A nanobody against ClpS, one trial at a time

The starting design is a 114-residue nanobody (VHH), modelled against a largely helical face of ClpS, the ATP-dependent Clp protease adapter protein, from Nitrospirota. All structures and changes in binding described here come from a computational model that assesses predicted interfaces, and none has been measured.

Target sequence: MTPLLLPDTRIESREDSQIEQIPLYKIIFLNDDVTTMDFVVKILILVFKREKMTAVRLMLDVHHNGSAVVDVMPLEQAEFRQQQTHSMARKAGYPLRCIIEPA

Starting nanobody: QVQLVETGGGLVQPGGSLRLSCTASGFTGNIYMATWYRQAPGKQRELVAVIMGAEGDTNYTDSVRGRFTISRDNTKNMVYLQMNSLKPEDTAVYYCNVNAGKSWGQGTQVTVSS

Backbone model:
Amino acid sequence: MTPLLLPDTRIESREDSQIEQIPLYKIIFLNDDVTTMDFVVKILILVFKREKMTAVRLMLDVHHNGSAVVDVMPLEQAEFRQQQTHSMARKAGYPLRCIIEPA
Amino acid sequence: QVQLVETGGGLVQPGGSLRLSCTASGFTGNIYMATWYRQAPGKQRELVAVIMGAEGDTNYTDSVRGRFTISRDNTKNMVYLQMNSLKPEDTAVYYCNVNAGKSWGQGTQVTVSS
């Protein structure tokens, strides 16, 4: 019955290790005085796939608190979404910024 | 300083209707965004409805969608919440906010009870 233990242990260890070792990063939107509230909501829906009322709630948090965490994801995804956000904002003429920090 | 006054609350039976009004003063320009929040006893204040943008796009929390309607009138600096088909779970103090400001009114109590 020895072989049964080795495959299960390896599979469980690999899956647990991948879950526990995948570092997550916060995406933080920064408030500014130029970017419109409508544009922030649009980005949260289109880029971060947020439900409409969640996007409004997050936008209000950014506005009231100066910044807010809008999503959490692995670093490569965070960098991709950050680039999308900045590219769309600059194309629309807005200085909107988001930053990435370890979760 | 923006000042907000909510009115129109009251006691109503389930299935009834109320229209809340919010008078906004002490600011310049138009109401480009307006929100209604509610707070039941012992609970956190929750966003209920929003109207925003030049076109007046509206959004609602799921529990009120199809029953509540937010509107604004920039000629009077007023915000409204029409509440139809009221349920006991709609019982709360209702607060408006305009242009994502930091000022809050006293709110208006809505009580839905048999």

Residues are numbered sequentially along each chain, without an antibody numbering scheme. In the nanobody's CDR1, M33 rests against target M59 and L60, while framework L47 meets target M53. In CDR2, V50 lies against target V56, M52 against target D38, and N59 against target K52 and M53. In CDR3, A100 contacts target M37 and H63, and its backbone hydrogen-bonds to target H63 and H64.

Each trial alters the nanobody and is compared with the working design, the best one so far.

Trial 1. Q: What does G53S + N59S, both in CDR2, do to the starting design? A: Predicted affinity rises. Binder position 53 still just grazes target D38, and the smaller serine at 59 meets target K52 and M53 as asparagine did. These contacts do not explain the gain or show which change supplies it. Both changes enter the working design.

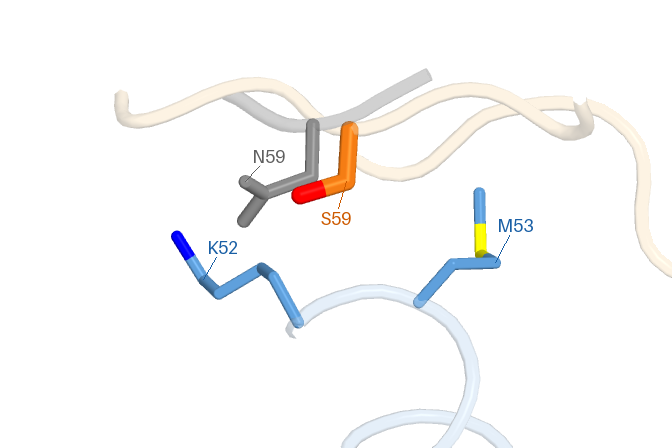
N59S beside target K52 and M53, with the old side chain gray, the new one orange and target residues blue. Only one of the repeated predictions is pictured each time, with dashes for its possible hydrogen bonds; the discussion ignores those that don't recur across predictions.

Trial 2. Q: How does M33I + M52I + S53Y, spanning CDR1 and CDR2, fare? A: Predicted affinity falls sharply. Binder I33 trades target M59 and L60 for M37. Binder I52 loses methionine's hold on target M37 and D38, Y53 finds no lasting partner, and V50 leaves target M53. Isoleucine is hydrophobic too, but it is shorter and branches near the backbone, so it may lack the reach needed at 52. The working design stands.

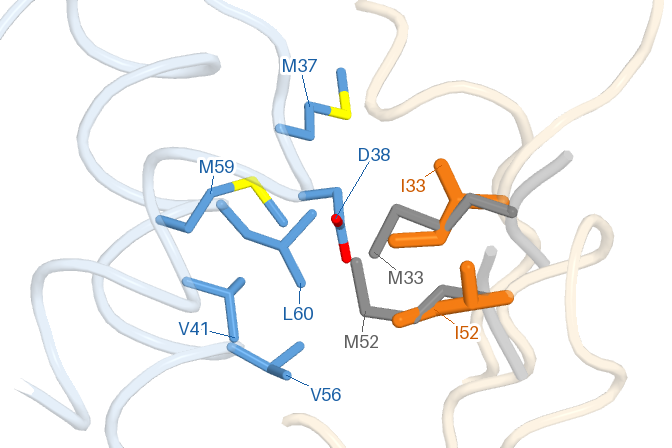
M33I and M52I with target M37, D38, V41, V56, M59 and L60.

Trial 3. Q: What follows from S59N + N99D, which restores a CDR2 asparagine and puts an acid in CDR3? A: There is a large fall in predicted affinity. Binder N59 keeps the contacts with target K52 and M53. Position 99 shifts from brushing target M37 to brushing H63, and neighboring A100 loses its backbone hydrogen bond to target H64. Position 99 may therefore help shape the loop. Neither change is kept.

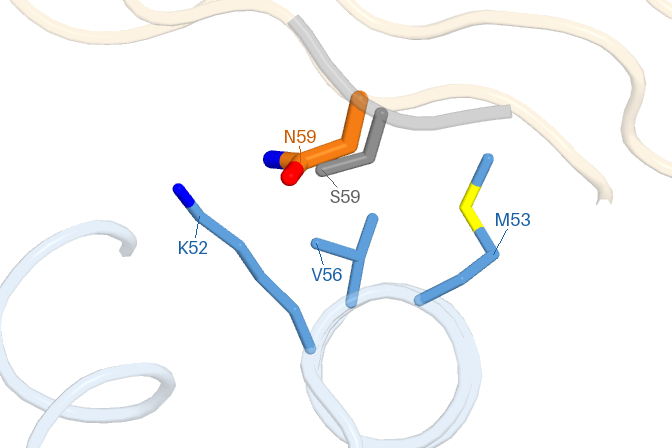
S59N with target K52, M53 and V56.

Trial 4. Q: And two CDR2 asparagines, S53N + S59N? A: Predicted affinity falls. Both residues keep their partners, target D38 faintly for N53 and target K52 and M53 for N59, but binder M52 comes away from target D38. The larger amides may nudge the loop out of position. The serines stay.

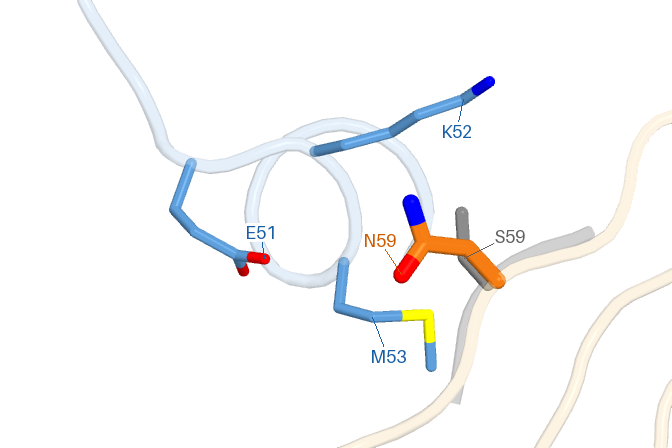
S59N with target E51, K52 and M53.

Trial 5. Q: What happens with N30R + M33L in CDR1? A: Predicted affinity stays about level. Binder position 30 has no consistent partner as either asparagine or arginine. Binder L33 moves from target M59 and L60 to M37, plausibly exchanging one hydrophobic contact for another of similar worth. The working design is unchanged.

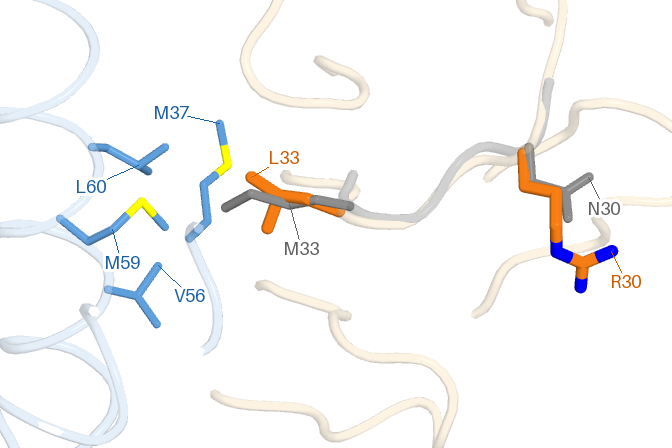
M33L and N30R with target M37, V56, M59 and L60.

Trial 6. Q: How does S53A + S59N + N99T, across CDR2 and CDR3, compare? A: Predicted affinity falls a long way. Binder A53 and N59 retain the old contacts, and T99 lightly touches target H63 as well as M37. Binder A100 again loses its hydrogen bond to target H64. Threonine is neutral, so that loss does not require an acid at 99. The changes are dropped.

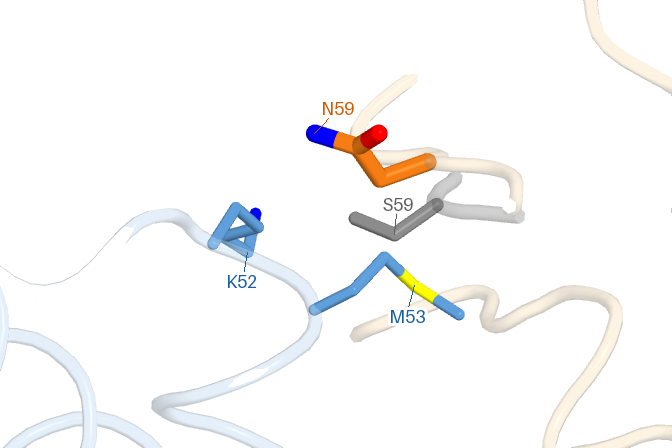
S59N with target K52 and M53.

Trial 7. Q: What comes of Y32I + N99V, aliphatic residues in CDR1 and CDR3? A: The result is a steep fall in predicted affinity. Binder Y32 lay against target M37, and isoleucine does not maintain that contact. Aromatic rings pair well with methionine, so the ring may be missed. Binder V99 only skims target H63, and A100's bond to target H64 disappears once more. Y32 and N99 remain.

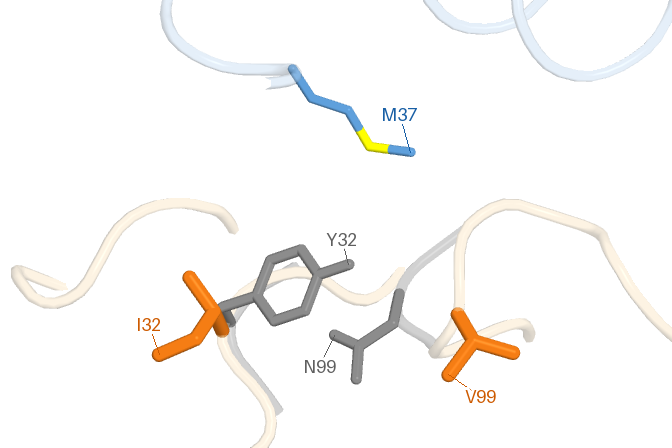
N99V and Y32I with target M37.

Trial 8. Q: What is the effect of T35A in CDR1 with S53T + S59H in CDR2? A: Predicted affinity falls heavily. Binder A35 and T53 lose their predecessors' faint contacts with target L60 and D38, respectively. Binder H59 keeps target K52 but swaps M53 for V56. Meanwhile binder M33 leaves target M59, and V50 leaves target M53. Thinner coverage of this hydrophobic helix face is a plausible cause. Nothing carries forward.

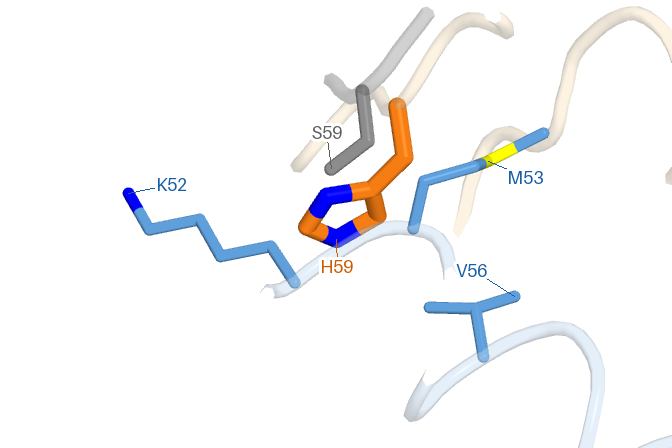
S59H with target K52, M53 and V56.

Trial 9. Q: What about M33L + S53G, which returns glycine to CDR2? A: Predicted affinity hardly moves. Binder L33 makes only light contact with target M37, M59 and L60, and G53 grazes target D38 as serine did. Unless the two effects cancel, neither the methionine nor the serine hydroxyl seems essential. The working design keeps both.

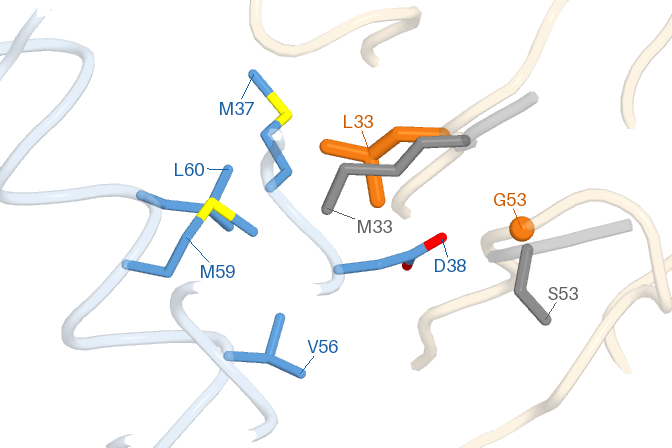
M33L and S53G with target M37, D38, V56, M59 and L60.

Trial 10. Q: How do two larger CDR2 side chains, S53H + S59K, perform? A: Predicted affinity falls markedly. Binder H53 makes fuller contact with target D38, but K59 abandons target K52 and M53 for V56. Lysine's positive charge may be unwelcome beside the target's own lysine, although the histidine could also contribute. Both are discarded.

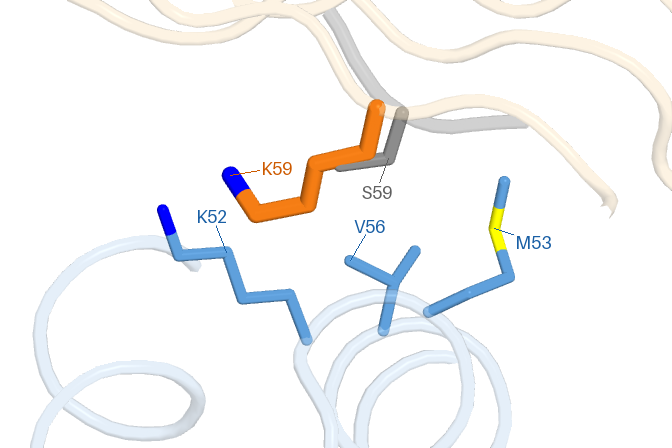
S59K with target K52, M53 and V56.

Trial 11. Q: What does S53R in CDR2 do together with N99I in CDR3? A: A large fall in predicted affinity follows. Despite the opposite charges, binder R53 merely brushes target D38. Binder I99 settles against target M37, but A100 loses its nonpolar contacts with target M37 and H63, and V50 loses target M53. One closer contact apparently cannot offset the disturbance around it. The working design holds.

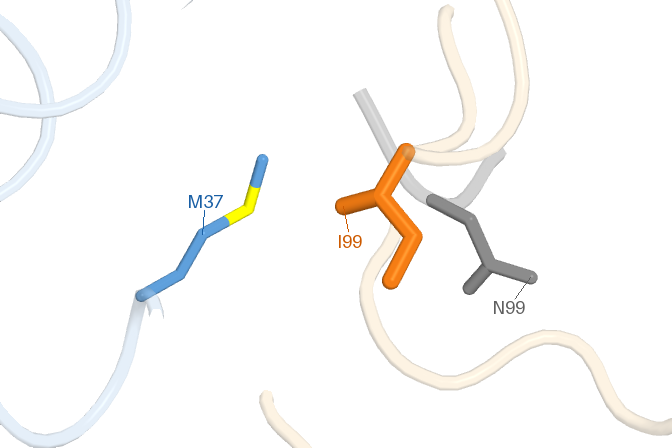
N99I with target M37.

Trial 12. Q: What happens with Y32F in CDR1 and S53W + S59R in CDR2? A: Predicted affinity falls far, and the model cannot place the nanobody reliably. The old contacts, binder Y32 with target M37, S53 with target D38, and S59 with target K52 and M53, thus have no trustworthy counterparts. Tryptophan's bulk or arginine's charge near target K52 could be responsible, but that is conjecture. None of the changes is adopted.

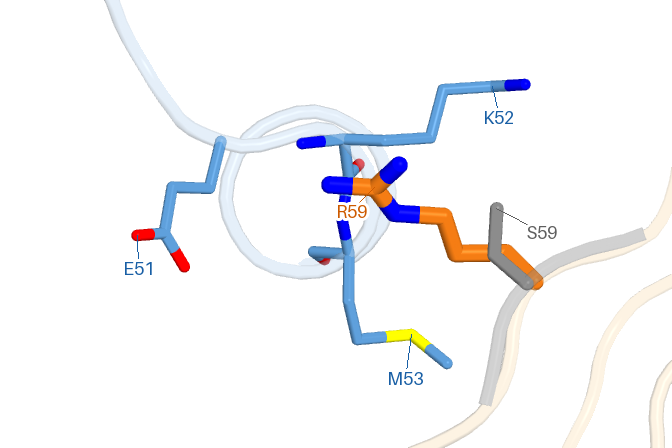
S59R with target E51, K52 and M53, the variant laid onto the earlier design's pose.

Trial 13. Q: How does S59N fare when paired with G101H in CDR3? A: Predicted affinity falls. Binder N59 still meets target K52 and M53, and H101 touches target H64 as lightly as glycine did, while binder V50 loses target M53. Every return to asparagine at 59 has accompanied a fall, though always alongside other changes. The working design stays.

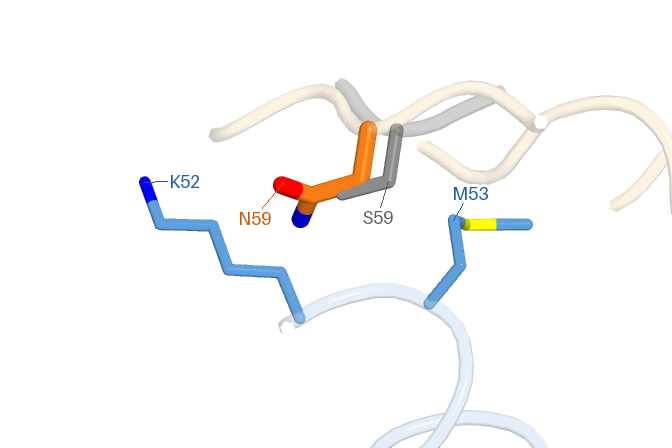
S59N with target K52 and M53.

Trial 14. Q: What results from V50W + S53H, two rings in CDR2? A: Predicted affinity falls sharply, with no dependable binding arrangement found. Binder V50 had nestled against target M53 and V56, while S53 skimmed target D38. Tryptophan may be too large for valine's place, but without a reliable structure the blame cannot be assigned. Both changes are set aside.

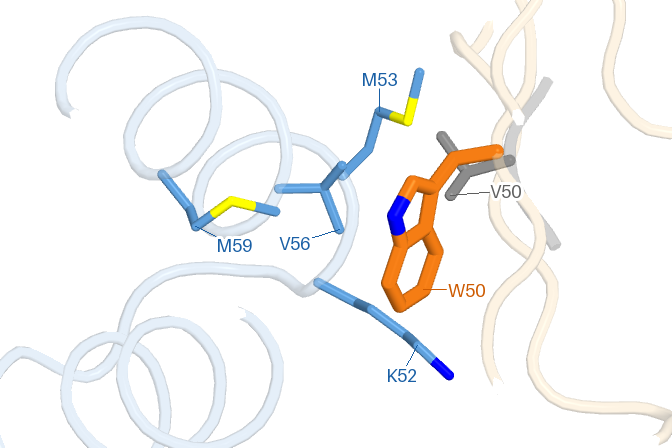
V50W with target K52, M53, V56 and M59.

Trial 15. Q: What do S53P + G101T, in CDR2 and CDR3, bring? A: Predicted affinity rises. The changed residues still only graze target D38 and H64, respectively, but their surroundings shift. Binder A54 gains a backbone hydrogen bond to target D38, and M52 reaches target V56. Binder M33 exchanges target M59 for M37, which A100 releases. Adding proline and removing glycine both restrict the backbone, so either might steady a useful loop shape. The pair joins the working design.

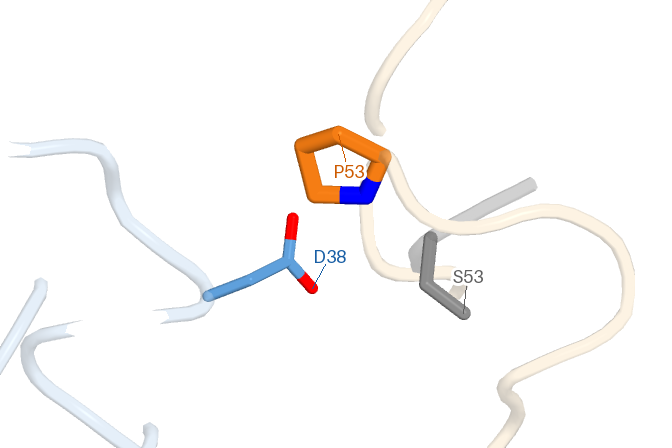
S53P with target D38.

Trial 16. Q: What follows from D57G in CDR2 plus T101I in CDR3? A: Predicted affinity falls. Binder D57 sat near the like-charged target D38 but formed a salt bridge with target K52, and glycine has neither interaction. Binder I101 still skims target H64. Hydrogen bonds from binder A54, S59 and A100 to target D38, K52 and H64, respectively, vanish. New ones, from binder G56 to target K52 and binder K102 to target H63, apparently fail to compensate, even with binder L47 reaching target L60. D57 and T101 stay.

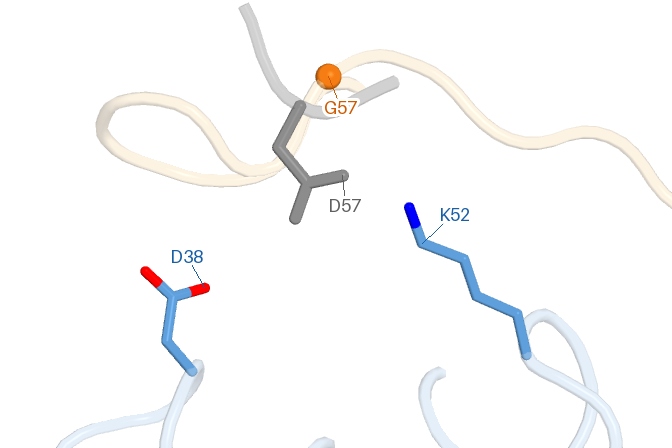
D57G with target D38 and K52.

Trial 17. Q: How does T35L in CDR1 with A54E + S59I in CDR2 turn out? A: The trial brings a rise in predicted affinity. Binder L35 touches target L60 as faintly as threonine did. Binder E54 keeps the backbone bond to target D38 and lies against T36 and D38 despite the neighboring negative charge, and binder E55 adds another backbone bond to target D38. Binder I59 gives up serine's hydrogen bond to target K52 but covers both K52 and M53, whose long carbon chains should suit it. Binder M33 loses target L60, and M52 loses target V56. No single change can be credited, and all three enter the working design.

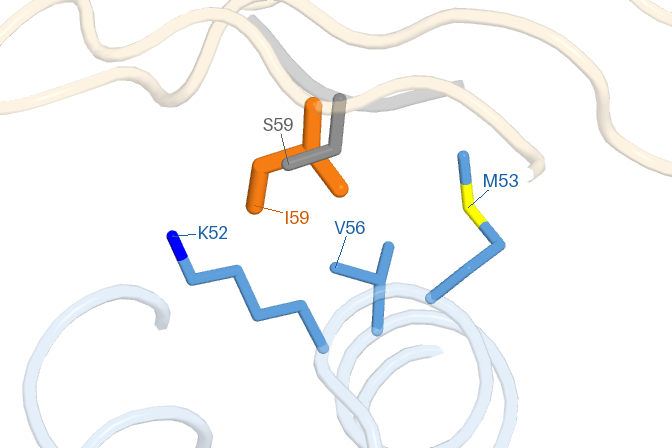
S59I with target K52, M53 and V56.

Trial 18. Q: What is the outcome of M52V + T101I, in CDR2 and CDR3? A: Predicted affinity falls steeply. Binder M52 spanned target M37, D38 and V41, whereas valine just brushes D38 and V56. Binder I101 drifts from target H64. Binder L47, P53 and E54 also lose target V56, M37 and T36, respectively. As with isoleucine earlier, a short, branched side chain seems unable to fill methionine's place at 52, though neither was tried alone. The working design is retained.

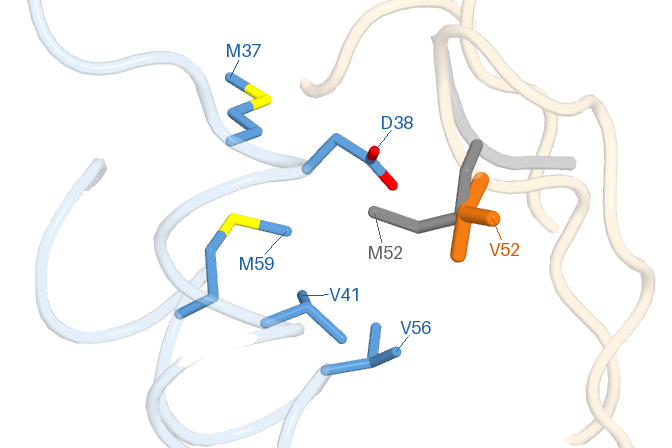
M52V with target M37, D38, V41, V56 and M59.

Trial 19. Q: What does E54L + K102P, in CDR2 and CDR3, do? A: Predicted affinity is essentially unchanged. Binder L54 preserves the contacts with target T36 and D38 and the backbone bond, while removing the like-charge pairing. Binder P102 loses lysine's contact with target H64. A benefit and a cost may cancel, or both may be minor. Neither change is taken up.

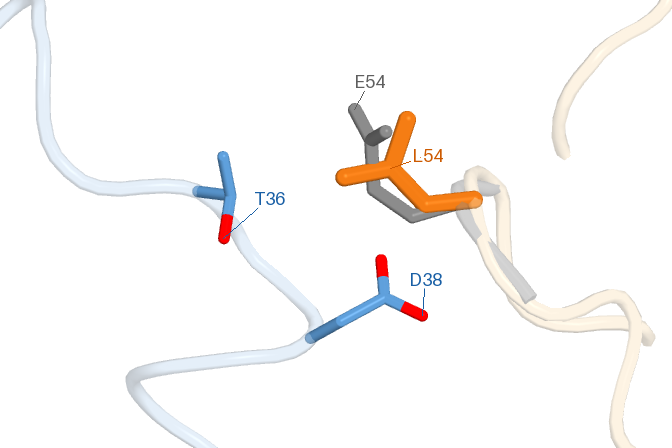
E54L with target T36 and D38.

The best design overall comes from trial 17 and differs from the start by T35L + G53P + A54E + N59I + G101T. Its predicted affinity is far higher than the starting design's, and its interface is modelled with confidence.

Final nanobody: QVQLVETGGGLVQPGGSLRLSCTASGFTGNIYMALWYRQAPGKQRELVAVIMPEEGDTIYTDSVRGRFTISRDNTKNMVYLQMNSLKPEDTAVYYCNVNATKSWGQGTQVTVSS

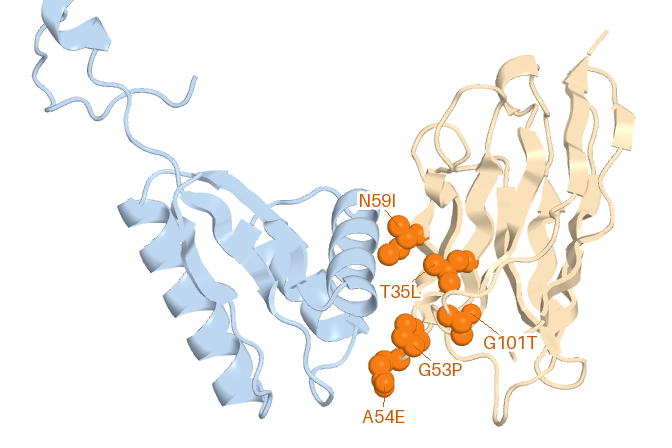
The whole final complex, with the target pale blue, the binder pale orange and the side chains that differ from the start as orange spheres.

What does this target want from a binder? The predictions favor hydrophobic coverage of two patches. Target M53 and V56 take aliphatic side chains at binder L47 and V50, with I59 bridging target K52 and M53. Target M37 and V41 suit the long, flexible binder M52, supported at M37 by M33, where leucine also appears tolerated. Beside these patches, the predictions favor backbone hydrogen bonds: from binder 54 and 55 to target D38, with proline at 53, and from binder A100 to target H64. Glutamate and leucine both seem acceptable at binder 54.

The predictions also favor keeping binder Y32, D57 and N99. Every replacement of N99 accompanies a large fall in predicted affinity, although that residue hardly touches the target. The choices to avoid are short, branched residues at binder 52, tryptophan at 50, large side chains at 53, and asparagine, histidine or a positive charge at 59. Because every trial combines changes, these preferences are inferences about individual positions, and whether any of the designs really binds remains untested.